Shaping a nanobody against a Streptomyces DsbA family protein

The target is a DsbA family protein from Streptomyces: MSDSTSAAPVVLDVWCELQCPDCHSALSDVHALRARYGDRLDVRLRHFPLEKHKHAYAAAQAAEEAAEQGKDWPYIEAVLARTDELGRTGEPLLIEVARELGLDAEEFDTALIDGRHMLMVDADQAEGKAIGVTGTPTYVIGGETLDGSRNQDGLRERIEEIADRLLAEQA

The starting nanobody, numbered sequentially like the target, is: QVQLQESGGGLVQPGGSLRLSCAASGSDISRMYPGWYRQAPGKQREPVAISATNGITAYAEPVKGRFTISRDNAQNKVYLQMNSLKPEDTAVYYCWLRSPSRGGSSWGQGTQVTVSS

The two are predicted to dock like this:
Amino acid sequence: MSDSTSAAPVVLDVWCELQCPDCHSALSDVHALRARYGDRLDVRLRHFPLEKHKHAYAAAQAAEEAAEQGKDWPYIEAVLARTDELGRTGEPLLIEVARELGLDAEEFDTALIDGRHMLMVDADQAEGKAIGVTGTPTYVIGGETLDGSRNQDGLRERIEEIADRLLAEQA
Amino acid sequence: QVQLQESGGGLVQPGGSLRLSCAASGSDISRMYPGWYRQAPGKQREPVAISATNGITAYAEPVKGRFTISRDNAQNKVYLQMNSLKPEDTAVYYCWLRSPSRGGSSWGQGTQVTVSS
């Protein structure tokens, strides 16, 4: 844990959804950013299911259930590695990934039906829309919005530039 | 440790109103998603209302137009105004808190709301 009496970490919001191949492509950049900055960068996944992706909404709910069961990032990464399969199969894949990670698959099945996570996903999506998110992945850092749904080239470098500036201003 | 304390539940006639309150400690709700869930006898706990960090609200369909979530970030409190109450609103209502940074949820102990003639 970083020193809580020092400056708070720089926040990077990543607006994404789990059926999006571009969000899968973004994982290498997310991993590199987390490795470079450690506790000085708080990378937060924000739900933005795209209506064109039939299973993205269910996958966002599944990610919330995985978080409740203690495996949110491993679940997110496992589903993103299989976006084509998610598009073809839907909920069965979401349950299979939960089982592969040792999570309670019966509870997952219930959670995808009873709507327990719907409002959380809806609240994220509404917040993303209100700040101008229109595609995934979209990065928000230092008040700047970087739309990776159109082109991801150079975005990690821009994120690093902003993060470095914000951290230098705290020093 | 995050702690959530609900109040304001009780018995009310159909068509009546109640206002639930939740006092949070151990966390700053201004950076969080506070909300309310409810659980009726024999049913799963279900979401009722959530307030996003920017103040956008989301409501379950059965309560839209009747319930209003609000928050007072300065006092670290969240509220649920429940109007036009119906017998099907009878449930234990739980204050709920979630961080946009990942991890699980925090829950209050619950307060009983009973809507009966």

Nothing here is measured in a laboratory, and all structures and effects on binding are a model's predictions.

What happens when the starting nanobody, our first template, takes p.Tyr59Asn in CDR2 with p.Pro100Asp, p.Gly104Glu and p.Ser105Gly in CDR3? The set is predicted to be severely damaging. In the template, Pro100 rests against target Arg44 and Arg46, Ser105 hydrogen-bonds to target Glu68, and Tyr59 and Gly104 make only glancing contact. The variant cannot be placed reliably on the target. Losing the serine hydroxyl and adding an acid near Glu68 are plausible causes, but neither is isolated.

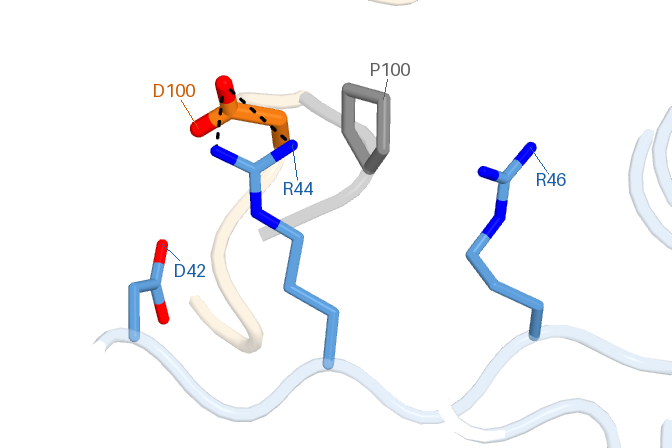
The site of p.Pro100Asp is shown with target Asp42, Arg44 and Arg46, with the old side chain gray, the new one orange and target residues blue. The close-ups each come from a single predicted structure, whose polar contacts are dashed; a bond that most other predictions lack is treated as absent in the text.

How does p.Tyr33Phe in CDR1 fare alongside p.Ile50Met, p.Thr53Arg and p.Ile56Gly in CDR2? This too is predicted to be severely damaging. The template's Tyr33 hydrogen-bonds to target Arg46, Asp124 and Glu127, and its Thr53 also bonds to Glu127. Binder Ile50 covers target Leu119 and Met120, while binder Ile56 meets target Ala126. Phenylalanine lacks the bonding hydroxyl and glycine has no side chain to pack, but without a dependable modelled complex these explanations remain guesses.

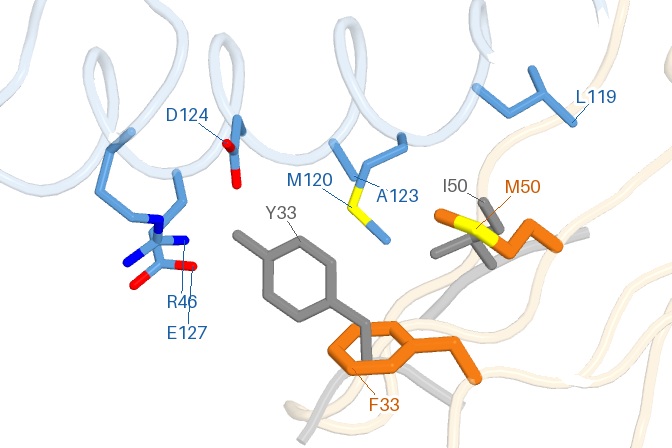
The changes p.Tyr33Phe and p.Ile50Met appear among target Arg46, Leu119, Met120, Asp124 and Glu127.

What does p.Ser101Pro do in CDR3? It is predicted to be damaging. Proline stays against target Asp42 and Arg44 but cannot donate serine's hydrogen bond to Asp42, and binder Pro100 loses its contact with Arg44. A hydrogen-bond donor seems to suit this spot.

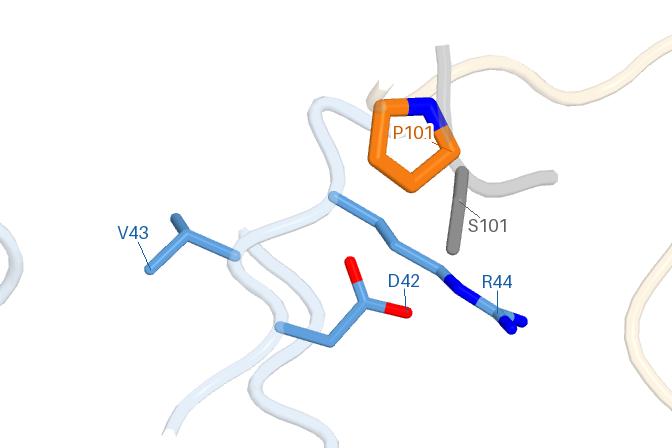
The change p.Ser101Pro lies beside target Asp42, Val43 and Arg44.

What follows from an aromatic ring in CDR2, through p.Ile56Phe? The change is predicted to be tolerated, with no clear gain, so the template keeps isoleucine. Contact shifts from target Ala126 to Glu127 and Ala130, and binder Asn54 gains a hydrogen bond to Glu127. The new arrangement appears to be an even trade.

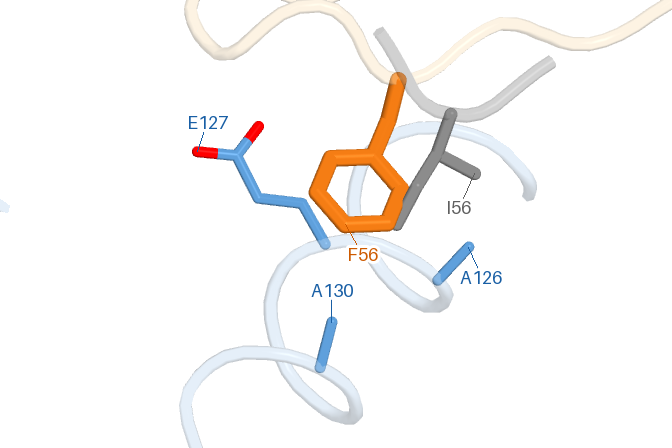
The change p.Ile56Phe is drawn with target Ala126, Glu127 and Ala130.

And the same substitution nearby, p.Ile50Phe? Here it is predicted to be damaging. The ring keeps isoleucine's contacts with target Leu119 and Met120 and adds Ala123. However, binder Thr53 loses its hydrogen bond to target Glu127, and binder Ser105 its backbone bond to target Glu68. Extra bulk may shift the nanobody enough to break bonds elsewhere.

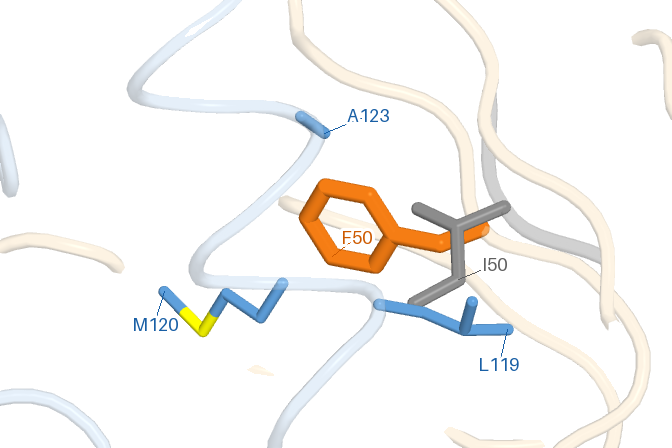
The change p.Ile50Phe faces target Leu119, Met120 and Ala123.

What comes of removing a CDR3 side chain with p.Arg102Gly? This is predicted to be advantageous, and the variant becomes the template. Both arginine and glycine only brush target Asp72, but neighbouring binder Gly103 now makes a backbone hydrogen bond to it, and binder Ala58 meets target Leu119. Glycine's flexibility may let the loop settle closer.

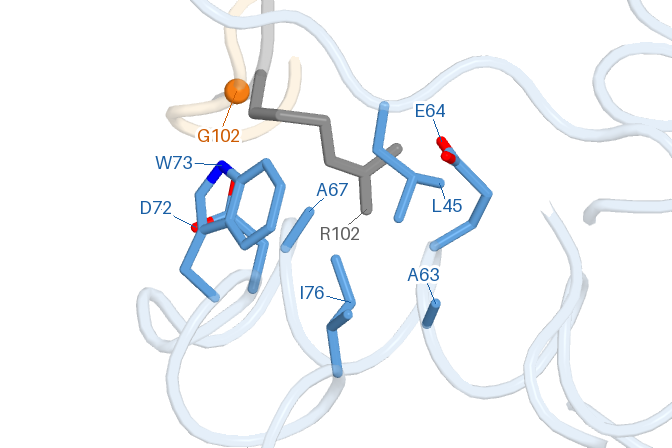
The site of p.Arg102Gly is shown near target Glu64, Ala67, Asp72 and Trp73.

What about another CDR3 arginine, with p.Arg98Met? The change is predicted to be severely damaging. Arg98 forms a salt bridge with target Glu64 and lies against target Met120, whereas the variant finds no convincing placement. Methionine is long and flexible but uncharged, which suggests that the charge pairing matters.

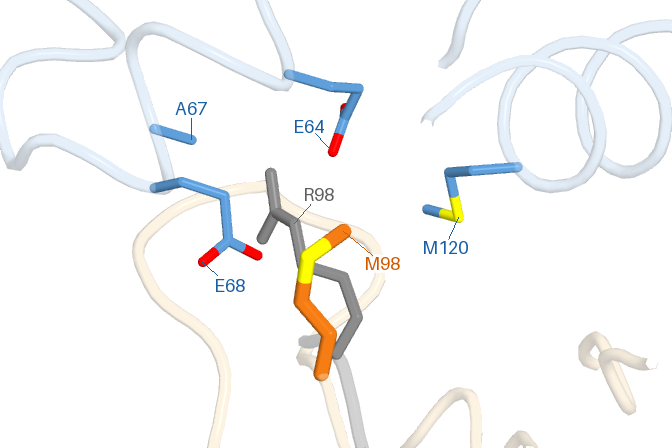
The change p.Arg98Met is drawn with target Glu64, Ala67, Glu68 and Met120.

How does CDR1 respond to p.Arg31Tyr? It is predicted to be tolerated, and is not carried forward. Arginine's salt bridge to target Asp42 gives way to a faint contact with target Arg44, and binder Gly103 loses its bond to target Asp72. The contacts do not explain why these losses cost so little.

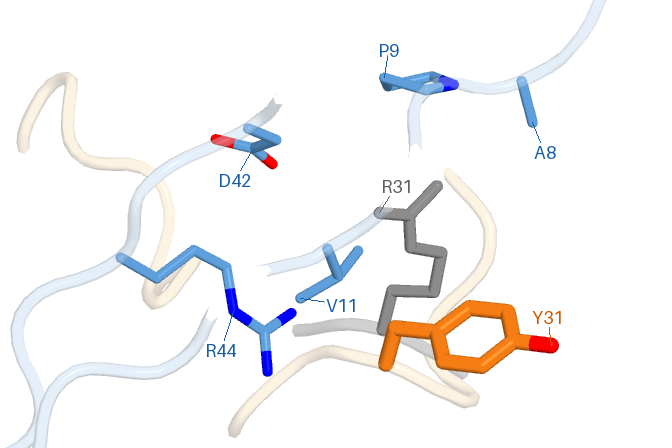
The change p.Arg31Tyr appears near target Pro9, Asp42 and Arg44.

What if CDR3 takes p.Gly104Pro? The change is predicted to be advantageous and joins the template. Glycine only grazes target Ala67 and Glu68, while proline sits against Glu68. Elsewhere, binder Trp96 gains contact with target Met120 as binder Arg98 loses it, binder Ala58 moves from target Leu119 to Ala123, and binder Ile56 leaves target Glu127. The ring may help by adding surface and steadying the loop.

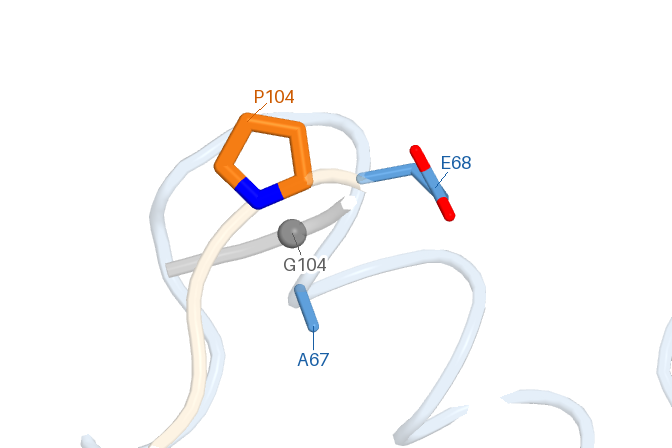
The change p.Gly104Pro sits beside target Ala67 and Glu68.

Where does a trial of p.Tyr33Asn, p.Ala52Ile, p.Arg98Gly and p.Pro100Gly, spanning all three loops, lead? The combination is predicted to be damaging. Binder Asn33 lacks tyrosine's hydrogen bonds to target Arg46 and Asp124, Gly98 has no salt bridge to target Glu64, and Gly100 scarcely reaches target Arg44. In CDR2, Ile52 extends alanine's contact with target Ala123 to Met120 and Glu127. The added packing apparently cannot offset the losses.

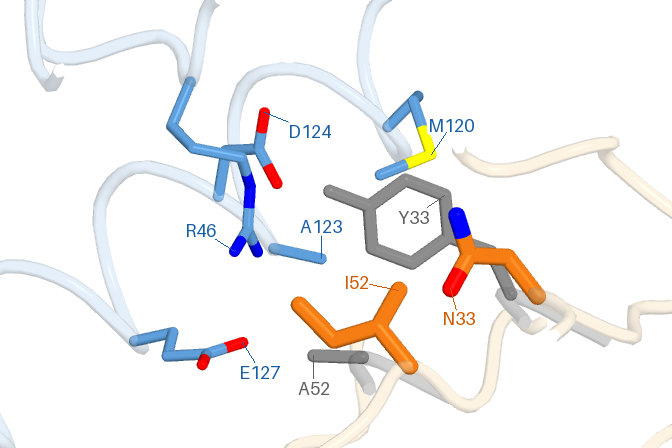
The changes p.Ala52Ile and p.Tyr33Asn are shown with target Arg46, Met120, Ala123, Asp124 and Glu127.

What is the effect of p.Asn54Ser in CDR2? It is predicted to be tolerated, leaving the template as it is. Both small polar side chains lie against target Glu127, which fits the similar outcome.

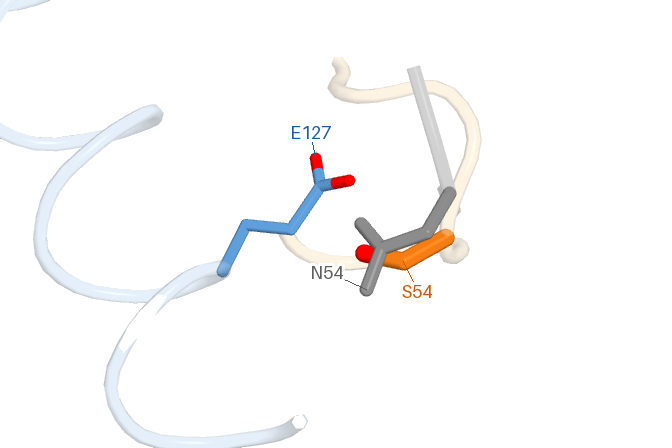
The change p.Asn54Ser lies next to target Glu127.

How does a shorter polar residue fare in CDR1, with p.Arg31Asn? This is also predicted to be tolerated and is not kept. In the current template, Arg31 merely skims target Ala8 and Arg44. Asparagine skims Arg44 too, and binder Ser101 gains contact there. The Arg31 salt bridge evidently comes and goes between models, so this position probably contributes little.

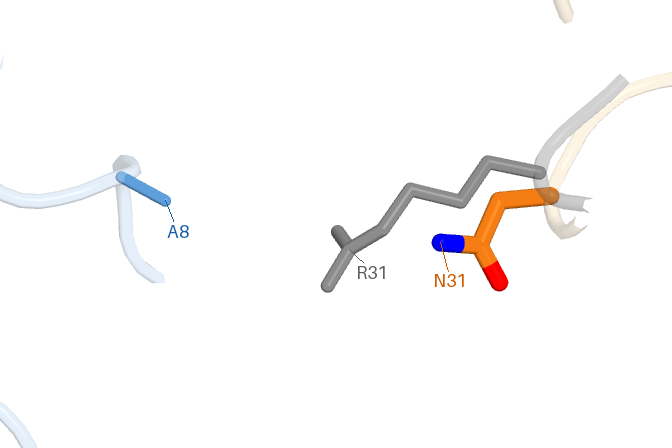
The change p.Arg31Asn is drawn near target Ala8.

What results from p.Thr53Gln and p.Ala58Phe in CDR2 together with p.Arg98Tyr and p.Ser105Lys in CDR3? The trial is predicted to be severely damaging. Binder Phe58 spreads from target Ala123 to Asp122 and Ala126, and Lys105 trades serine's hydrogen bonds to target Glu68 for a salt bridge. Binder Gln53 loses threonine's bonds to target Glu127, while Tyr98 touches target Glu64 without pairing with its charge. Losing Arg98 is a likely contributor, given the effect of replacing it alone.

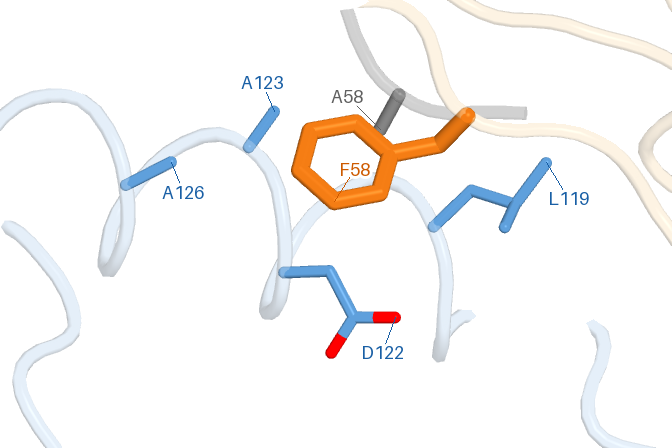
The change p.Ala58Phe faces target Leu119, Asp122, Ala123 and Ala126.

What do p.Tyr33Phe, p.Ala52Asn, p.Ile56Leu and p.Pro100Leu do together? They are predicted to be damaging. Binder Asn52 and Asn54 gain hydrogen bonds to target Glu127, Leu56 shifts from target Ala126 to Glu127, and Leu100 reaches target Arg46 as well as Arg44. Binder Phe33 still meets target Met120 but loses the bonds to Arg46 and Asp124. The missing hydroxyl is a reasonable suspect, although Tyr33 is never changed alone.

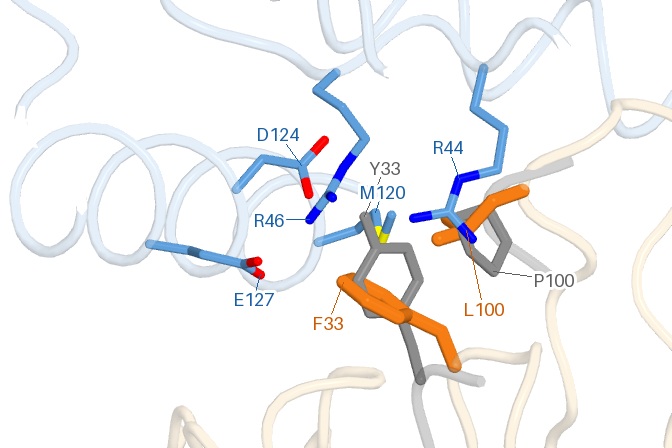
The changes p.Tyr33Phe and p.Pro100Leu appear with target Arg44, Arg46, Met120 and Asp124.

How about p.Ala52Thr, p.Thr53Pro and p.Asn54Ser in CDR2 with p.Pro100Ala in CDR3? This set is predicted to be advantageous and becomes the template. Binder Pro53 gives up threonine's hydrogen bonds to target Glu127, but Thr52 and Ser54 now bond to it instead. Thr52 preserves contact with target Ala123, as Ala100 does with target Arg44. Binder Arg31, Ile56 and Arg98 gain contacts with target Pro9, Glu127 and Met120, respectively. Since p.Asn54Ser alone is neutral, the benefit probably depends on the other changes, perhaps with proline orienting the neighbouring hydroxyls.

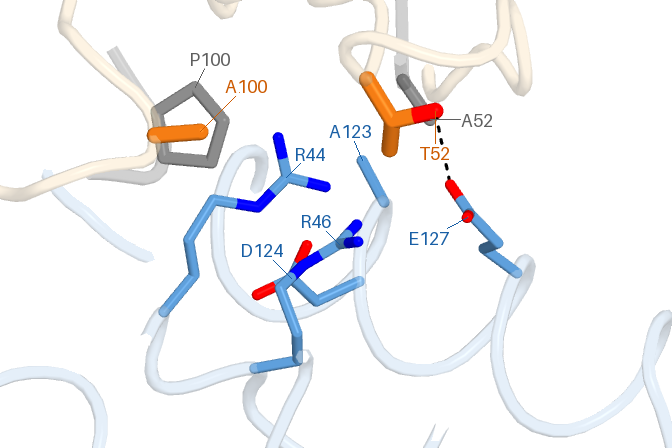
The changes p.Ala52Thr and p.Pro100Ala are drawn with target Arg44, Arg46, Ala123 and Glu127.

What happens with p.Ile50Trp and p.Ser54Tyr in CDR2 plus p.Trp96Val and p.Pro104Tyr in CDR3? The combination is predicted to be severely damaging. Binder Trp50 still covers target Leu119 and Met120, and Tyr54 reaches beyond target Glu127 to Asp13 and Ile131. However, binder Val96 loses tryptophan's contact with Met120, Tyr104 hardly meets target Glu68, and Ser105 loses its backbone bond there. A loosened CDR3 may be responsible, as may bulk at position 50.

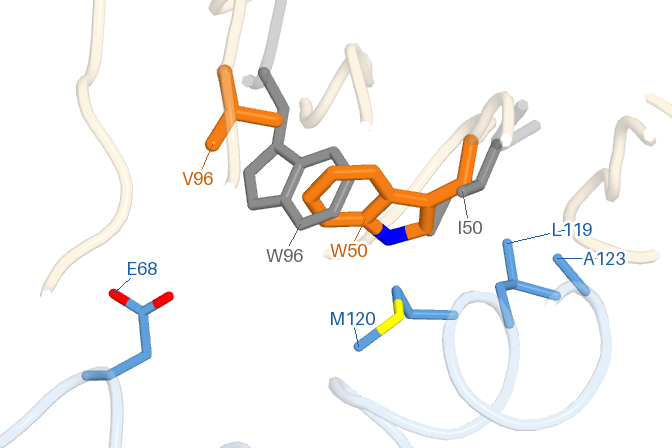
The changes p.Ile50Trp and p.Trp96Val are shown with target Glu68, Leu119, Met120 and Ala123.

The best design overall, predicted to be far better than the start, carries p.Ala52Thr, p.Thr53Pro, p.Asn54Ser, p.Pro100Ala, p.Arg102Gly and p.Gly104Pro: QVQLQESGGGLVQPGGSLRLSCAASGSDISRMYPGWYRQAPGKQREPVAISTPSGITAYAEPVKGRFTISRDNAQNKVYLQMNSLKPEDTAVYYCWLRSASGGPSSWGQGTQVTVSS

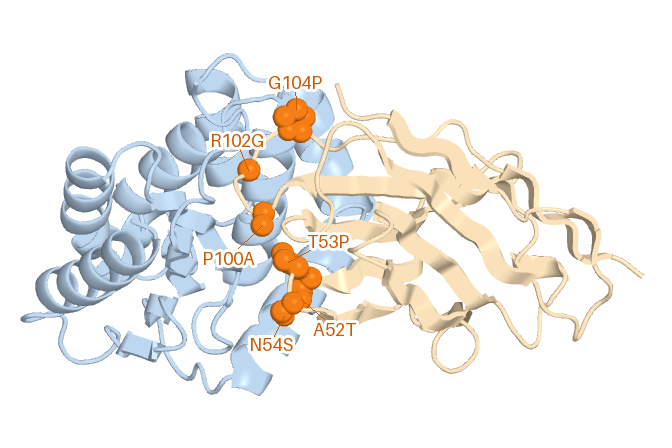
The whole final complex shows the target in pale blue and the binder in pale orange, with side chains that differ from the start as orange spheres.

Against this target, the predictions favor a binder that covers the helical patch of Leu119, Met120 and Ala123 and satisfies the charged residues around it. Binder Tyr33, Pro47, Ile50, Ala58 and Trp96 supply much of the nonpolar cover, while framework Tyr37 bonds to the backbone of target Arg116. Single changes support arginine at binder position 98 for target Glu64, a small hydrogen-bond donor at 101 for target Asp42, and a moderately sized aliphatic side chain at 50. They also favor glycine at 102 and proline at 104, where CDR3 passes target Asp72 and Glu68.

With less certainty, grouped changes point to tyrosine at binder position 33 for target Arg46 and Asp124, small hydroxyl side chains at 52 and 54 for target Glu127, and serine at 105 for target Glu68. Binder positions 31 and 56 appear more forgiving. The predictions argue against removing the charge at 98, dropping the hydroxyl at 33 or 101, crowding position 50 with a ring, or adding packing at the expense of these polar contacts.